Client: The target is an endoribonuclease L-PSP from Halobacteria. The site is largely helical, with acidic and basic side chains crowded among a few hydrophobic ones, so a binder must make up for the water it strips from those charges. Ours is a nanobody, numbered sequentially along its chain.

Target: MSENITRKERDSSLTSPYSVRNRSLQLVCFDGQVPSKETVADQDVRTQTVKALERVHTVAAEAGVSRQDLMRTTVYLTDMNQLEAVTQAYDEFFEGQRPSRTFVGVEQLPNDATVQIEATGVCK

Starting nanobody: EVQLVESGGGVVQPGGSLRLSCAASGFTFSGLDMYWYRQAAGIERELIASIAIDGFTLYVDSVKGRFTISRDNSENTMYLQMNSLRAEDTGLYYCAAEPVGESYYYGGGGYEYWGQGTLVTVSS

Consultant: Every structure and outcome here is a computed prediction, with no experimental check. Each design is compared with the baseline, meaning the best sequence so far.

Client: Is Tyr111→Lys with Glu112→Phe, both in CDR3, a favourable change?

Consultant: No, it is predicted to be strongly unfavourable. In the baseline, binder Tyr111 rests against target Lys37, while binder Glu112 hydrogen-bonds to the target's Ser36 and Thr39 and forms a salt bridge with its Lys51. The variant cannot be placed reliably. Phenylalanine offers none of that polar chemistry, a plausible cause, though the two mutations are not separated.

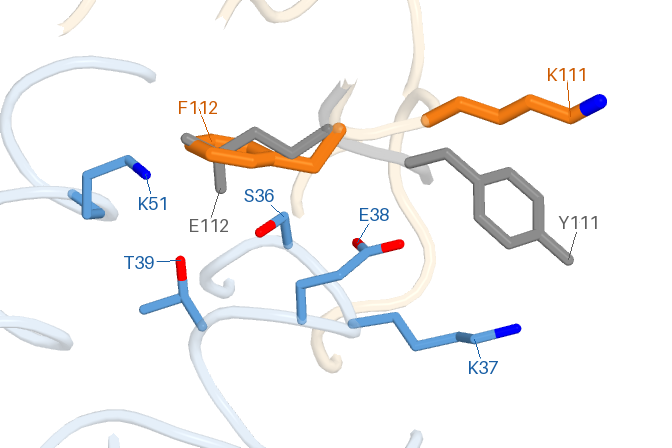
Glu112→Phe and Tyr111→Lys on the baseline pose, with old side chains gray, new ones orange, and target Ser36, Lys37, Glu38, Thr39 and Lys51 blue. Here and below, any dashes link polar atoms that lie close in one sampled model; the text goes by what most predictions agree on, which may be fewer bonds.

Client: Is Leu58→Asp with Ser103→Arg an upgrade?

Consultant: No, it is a large predicted downgrade, with no dependable binding geometry. Leu58 in CDR2 normally lies against target Glu54 and Phe93, and the backbone of Ser103 in CDR3 bonds to target Arg55. Each mutation could bring like charges together, so either might be responsible.

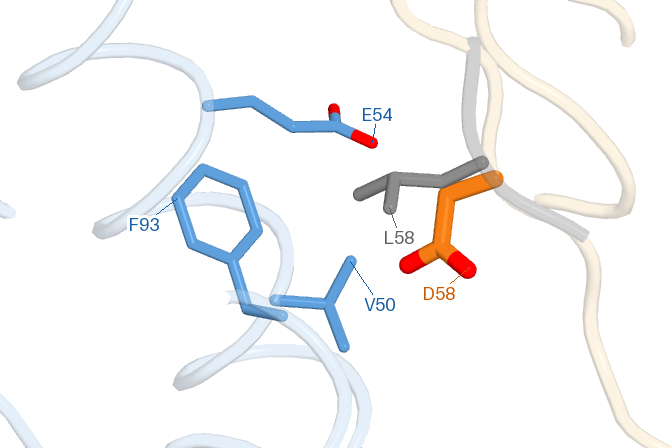
Leu58→Asp beside target Val50, Glu54 and Phe93.

Client: How does Phe56→Gly with Glu112→Ser change affinity?

Consultant: Predicted affinity falls sharply, and the complex becomes uncertain. Glycine removes the CDR2 ring that sits against target His57, Arg67 and Phe93. Serine is short and neutral, so it cannot replace the salt bridge to target Lys51. Both losses may contribute.

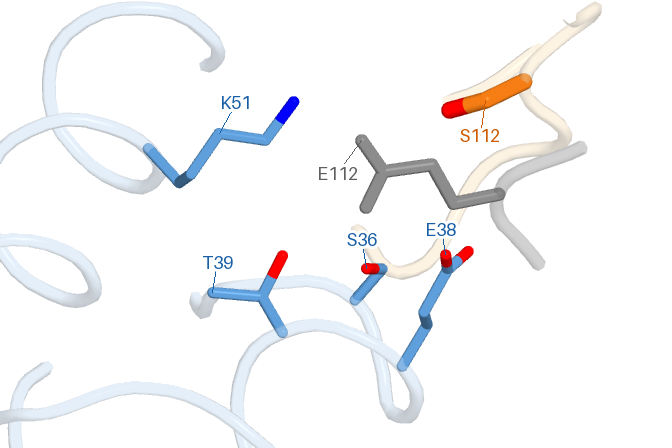
Glu112→Ser beside target Ser36, Glu38, Thr39 and Lys51.

Client: Would Tyr104→Asn with Tyr105→Arg, in CDR3, be worth keeping?

Consultant: No, modelled binding declines greatly. Binder Tyr104 covers target Arg55, Thr58 and Val59, and its backbone bonds to target Gln33, whereas asparagine only grazes target Asn111. Binder Tyr105 merely brushes target Asp31, and arginine finds no lasting partner. The ring at 104 looks like the greater loss, but that is an inference.

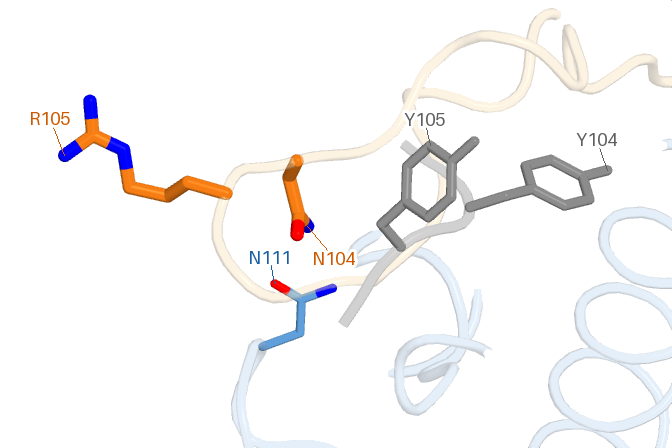
Tyr104→Asn and Tyr105→Arg near target Asn111, with the baseline laid onto the new pose.

Client: Is complex formation favoured or disfavoured by Tyr106→Leu with Tyr111→Leu?

Consultant: Neither; the prediction is about the same, so the baseline stays. Either residue at CDR3 position 106 just skims target Asp31. Binder Leu111 gives up the packing against target Lys37 and only brushes target Glu38. Neither ring appears essential.

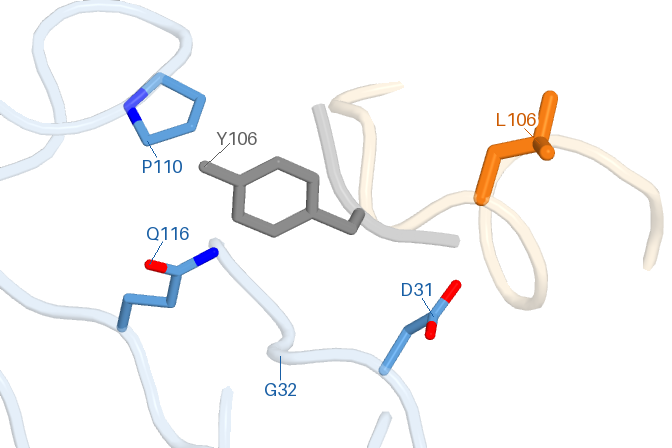
Tyr106→Leu near target Asp31, Gly32, Pro110 and Gln116.

Client: Can Tyr111→Glu alone be regarded as beneficial?

Consultant: No, it is predicted to be inconsequential and is not adopted. Packing against target Lys37 becomes a salt bridge to it. The charge pair may only repay the cost of lost packing and displaced water.

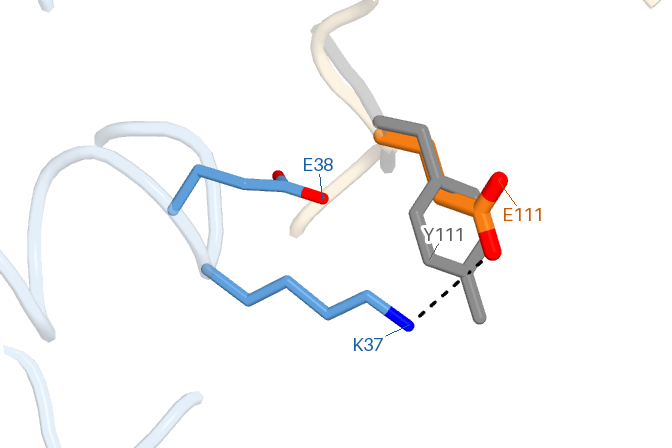
Tyr111→Glu beside target Lys37 and Glu38.

Client: Is Leu58→Trp with Gly108→Tyr a favourable change?

Consultant: Yes, it is predicted to be favourable, and both mutations enter the baseline. In CDR2, tryptophan keeps leucine's contact with target Phe93 and meets target Val50 in place of Glu54. In CDR3, glycine hardly reaches target Asn111, while tyrosine rests on target Pro110. Its neighbours Gly107 and Gly109 gain backbone hydrogen bonds to target Val34 and Asn111, respectively. Broad rings plausibly cover these nonpolar patches better, though neither mutation can take sole credit.

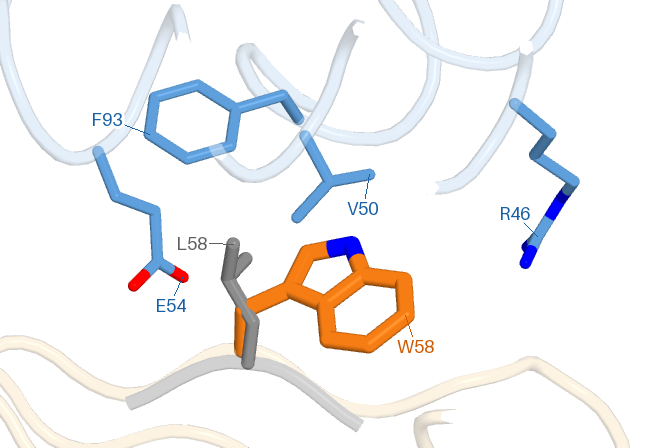
Leu58→Trp among target Arg46, Val50, Glu54 and Phe93.

Client: Is Asp33→Asn, in CDR1, an upgrade over that baseline?

Consultant: No, it is a sideways move in the predictions, and aspartate stays. The amide preserves the hydrogen bond to target Thr58, although the packing there lapses. That suggests this position does not need a negative charge.

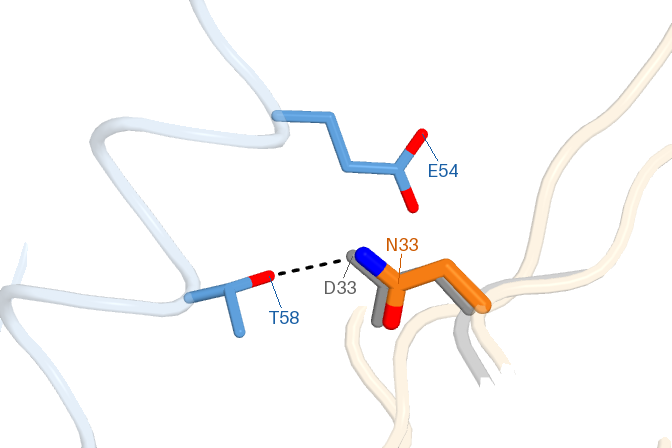
Asp33→Asn beside target Glu54 and Thr58.

Client: What does Gly107→Leu with Glu112→Tyr do to affinity?

Consultant: It is expected to lower it greatly, and no trustworthy arrangement emerges. Binder Gly107 makes a backbone-to-backbone hydrogen bond with target Val34, in a geometry that leucine might hinder. Tyrosine also removes the charge that pairs with target Lys51. Their separate effects are unknown.

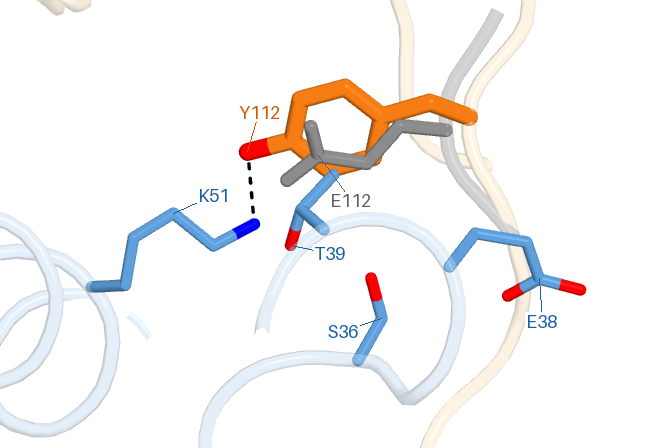
Glu112→Tyr beside target Ser36, Glu38, Thr39 and Lys51.

Client: Would Phe56→Tyr be worth keeping?

Consultant: No, predicted binding declines. The ring still lies against target His57, Arg67 and Phe93, and it adds hydrogen bonds to that arginine and to the phenylalanine's backbone. The contacts therefore do not explain the decline. Taking the hydroxyl out of water may cost more than those bonds return.

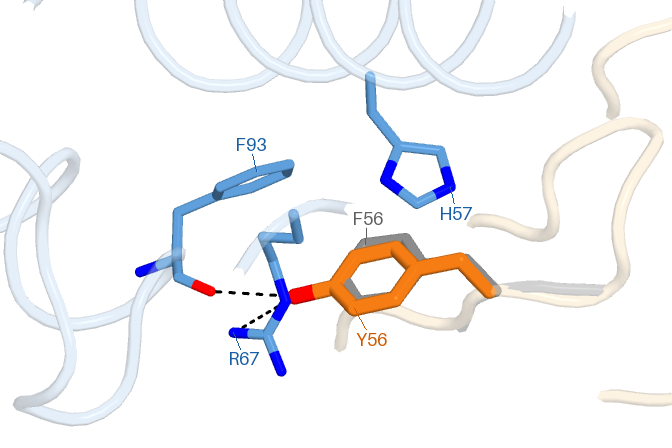
Phe56→Tyr among target His57, Arg67 and Phe93.

Client: Does Ala52→Gly with Glu112→Gly favour or disfavour complex formation?

Consultant: It strongly disfavours the modelled complex. CDR2 position 52 loses its faint contact with target His57 and Thr58, and binder position 112 loses its bonds to target Ser36, Thr39 and Lys51. Binder Glu98 picks up those partners, apparently without making good the loss. The glycines may also loosen their loops.

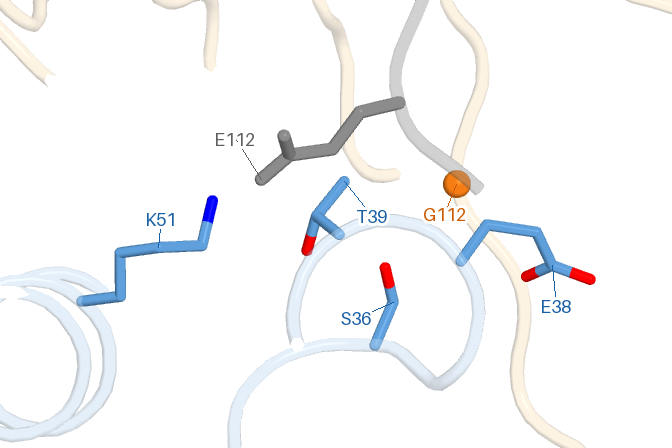
Glu112→Gly beside target Ser36, Glu38, Thr39 and Lys51.

Client: Is Ser103→Val beneficial for engaging the target?

Consultant: No, it is predicted to be detrimental. In this baseline the serine hydrogen-bonds to target Arg55, whereas valine only leans against it. A small polar side chain probably suits that charged neighbour better than a branched hydrocarbon.

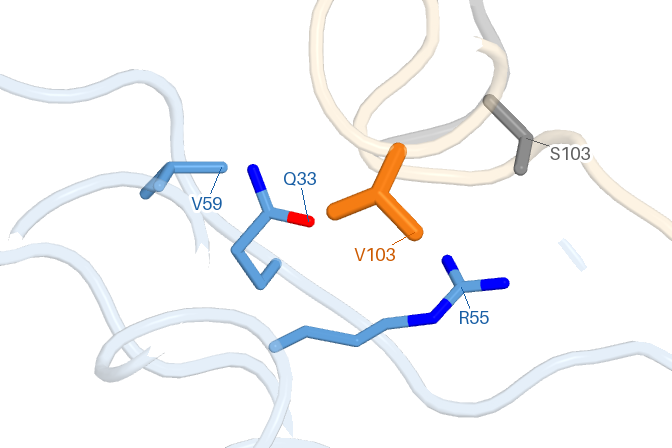
Ser103→Val near target Gln33, Arg55 and Val59.

Client: Is Phe56→Asp with Tyr111→Asn favourable?

Consultant: No, the prediction is highly unfavourable and leaves the binder's placement unresolved. Binder Tyr111 now only grazes target Glu38, and its position tolerates leucine and glutamate in earlier designs. Suspicion falls mainly on binder Asp56, which might attract target Arg67 but cannot replace a ring against target His57 and Phe93.

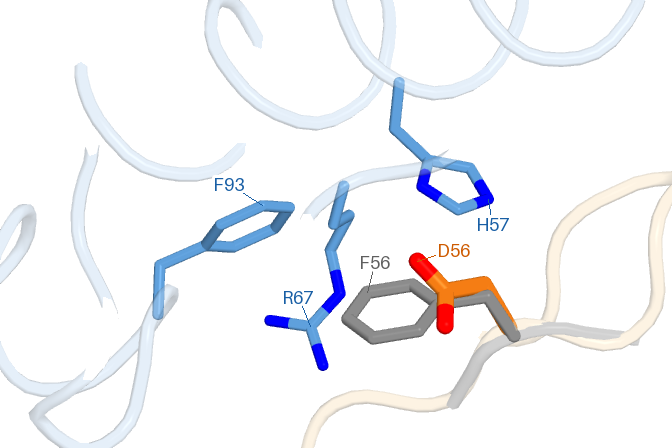
Phe56→Asp on the baseline pose, with target His57, Arg67 and Phe93.

Client: Is Tyr35→Glu with Phe56→Glu an upgrade?

Consultant: No, it is a steep computed downgrade, without a reliable complex to inspect. Tyr35 in CDR1 normally lies along target Lys51, and binder Phe56 against target His57, Arg67 and Phe93. Both rings become acids near basic residues, which suggests that opposite charge alone does not make up for lost packing.

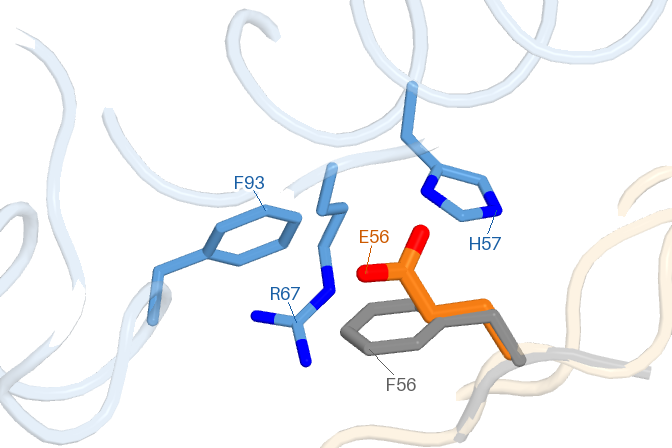
Phe56→Glu on the baseline pose, with target His57, Arg67 and Phe93.

Client: How does Tyr35→Trp change affinity?

Consultant: It raises predicted affinity and joins the baseline. Tryptophan keeps the packing against target Lys51 and adds a hydrogen bond to target Glu54. Indole seems suited to both jobs, offering a broad face to the lysine's hydrocarbon stem and an NH to the acid. Elsewhere, binder Arg45 gains a backbone bond to target Gln43, while binder Trp58 loses contact with target Phe93.

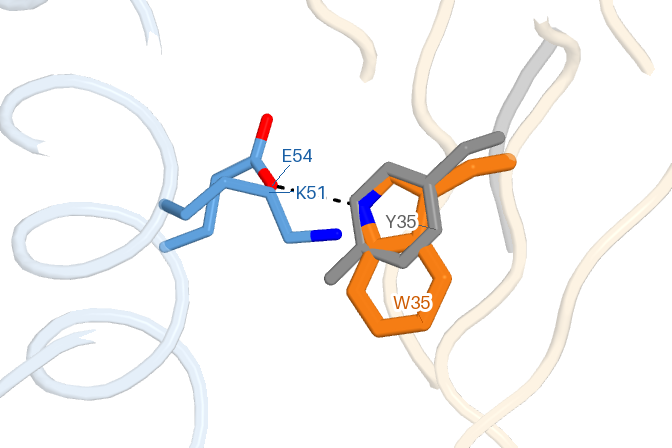
Tyr35→Trp beside target Lys51 and Glu54.

Client: Would Ala52→Leu with Gly109→Met be worth keeping?

Consultant: Yes, predicted binding improves, and both are carried forward. Where alanine scarcely reaches the target, leucine presses against its Glu54 and His57. In CDR3, glycine's backbone bond to target Asn111 gives way to methionine packing against target Ser36, Lys37, Val40 and Asn111.

Neighbouring contacts shift too. Binder Gly107 loses its bond to target Val34 and binder Tyr108 leaves target Pro110, while the binder backbone at 108 and 110 bonds to target Arg55 and Lys37, respectively. Filling spare space is a reasonable explanation, but each mutation's share is unknown.

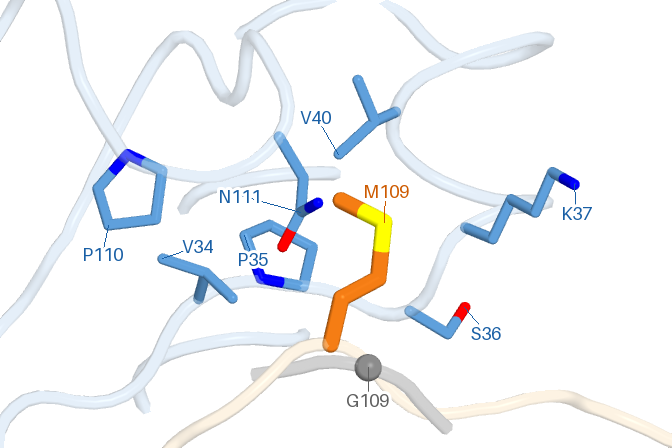
Gly109→Met among target Ser36, Lys37, Val40 and Asn111.

Client: Is complex formation favoured or disfavoured by Trp35→Tyr with Glu98→Gln?

Consultant: It is heavily disfavoured in the prediction. Restoring tyrosine removes the hydrogen bond to target Glu54. In CDR3, neutral glutamine loses the salt bridge to target Arg55 and hardly reaches it, while binder Ser103 and Tyr104 also lose interactions with that arginine. The reversion undoes an earlier gain, and the missing charge probably adds to the damage.

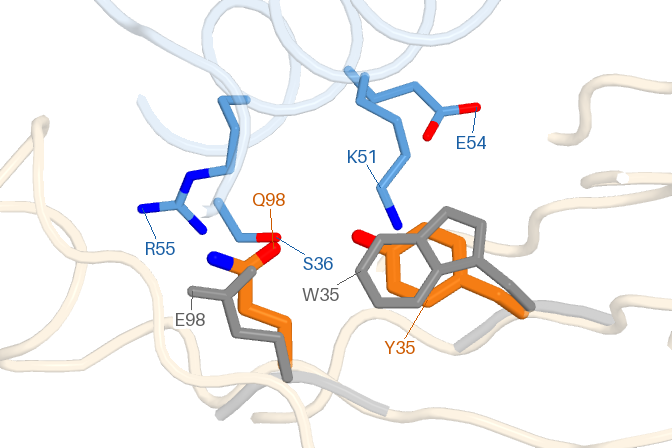
Trp35→Tyr and Glu98→Gln near target Ser36, Lys51, Glu54 and Arg55.

Client: Which design is best overall?

Consultant: The one carrying Tyr35→Trp, Ala52→Leu, Leu58→Trp, Gly108→Tyr and Gly109→Met. It is predicted to bind far better than the starting nanobody, with a confidently modelled interface.

Its sequence: EVQLVESGGGVVQPGGSLRLSCAASGFTFSGLDMWWYRQAAGIERELIASILIDGFTWYVDSVKGRFTISRDNSENTMYLQMNSLRAEDTGLYYCAAEPVGESYYYGYMGYEYWGQGTLVTVSS

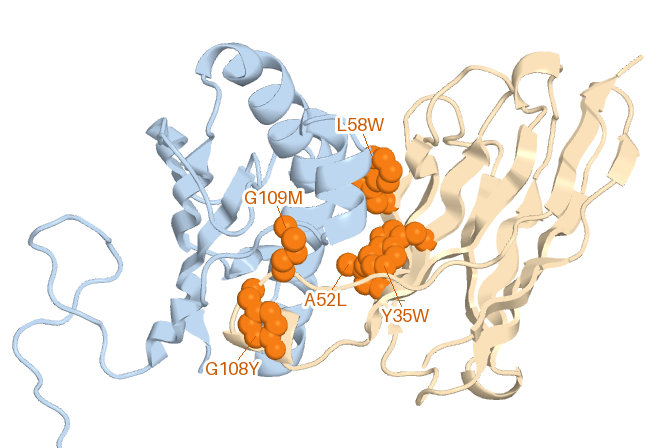
The final complex, with the target pale blue, the binder pale orange and the side chains that differ from the start as orange spheres.

Client: What does this target want from a binder?

Consultant: The predictions favour generous packing around well-placed polar groups. On the binder, that means tryptophan at 35 for target Lys51 and Glu54, phenylalanine at 56 for target His57, Arg67 and Phe93, and probably tyrosine at 104 across target Arg55, Thr58 and Val59. They also favour added bulk from binder Trp58 with Tyr108, and Leu52 with Met109, each supported only as a pair.

For polar contacts, they favour binder Glu112 facing target Ser36, Thr39 and Lys51, and binder Glu98 and Ser103 facing target Arg55. Every design replacing either acid fares far worse, although each carries a second mutation. Binder positions 33, 106 and 111 look more forgiving.

They argue against removing those acids, putting valine at 103, or making position 56 small, acidic or hydroxyl-bearing. An extra hydrogen bond or salt bridge does not by itself ensure better predicted binding at this site.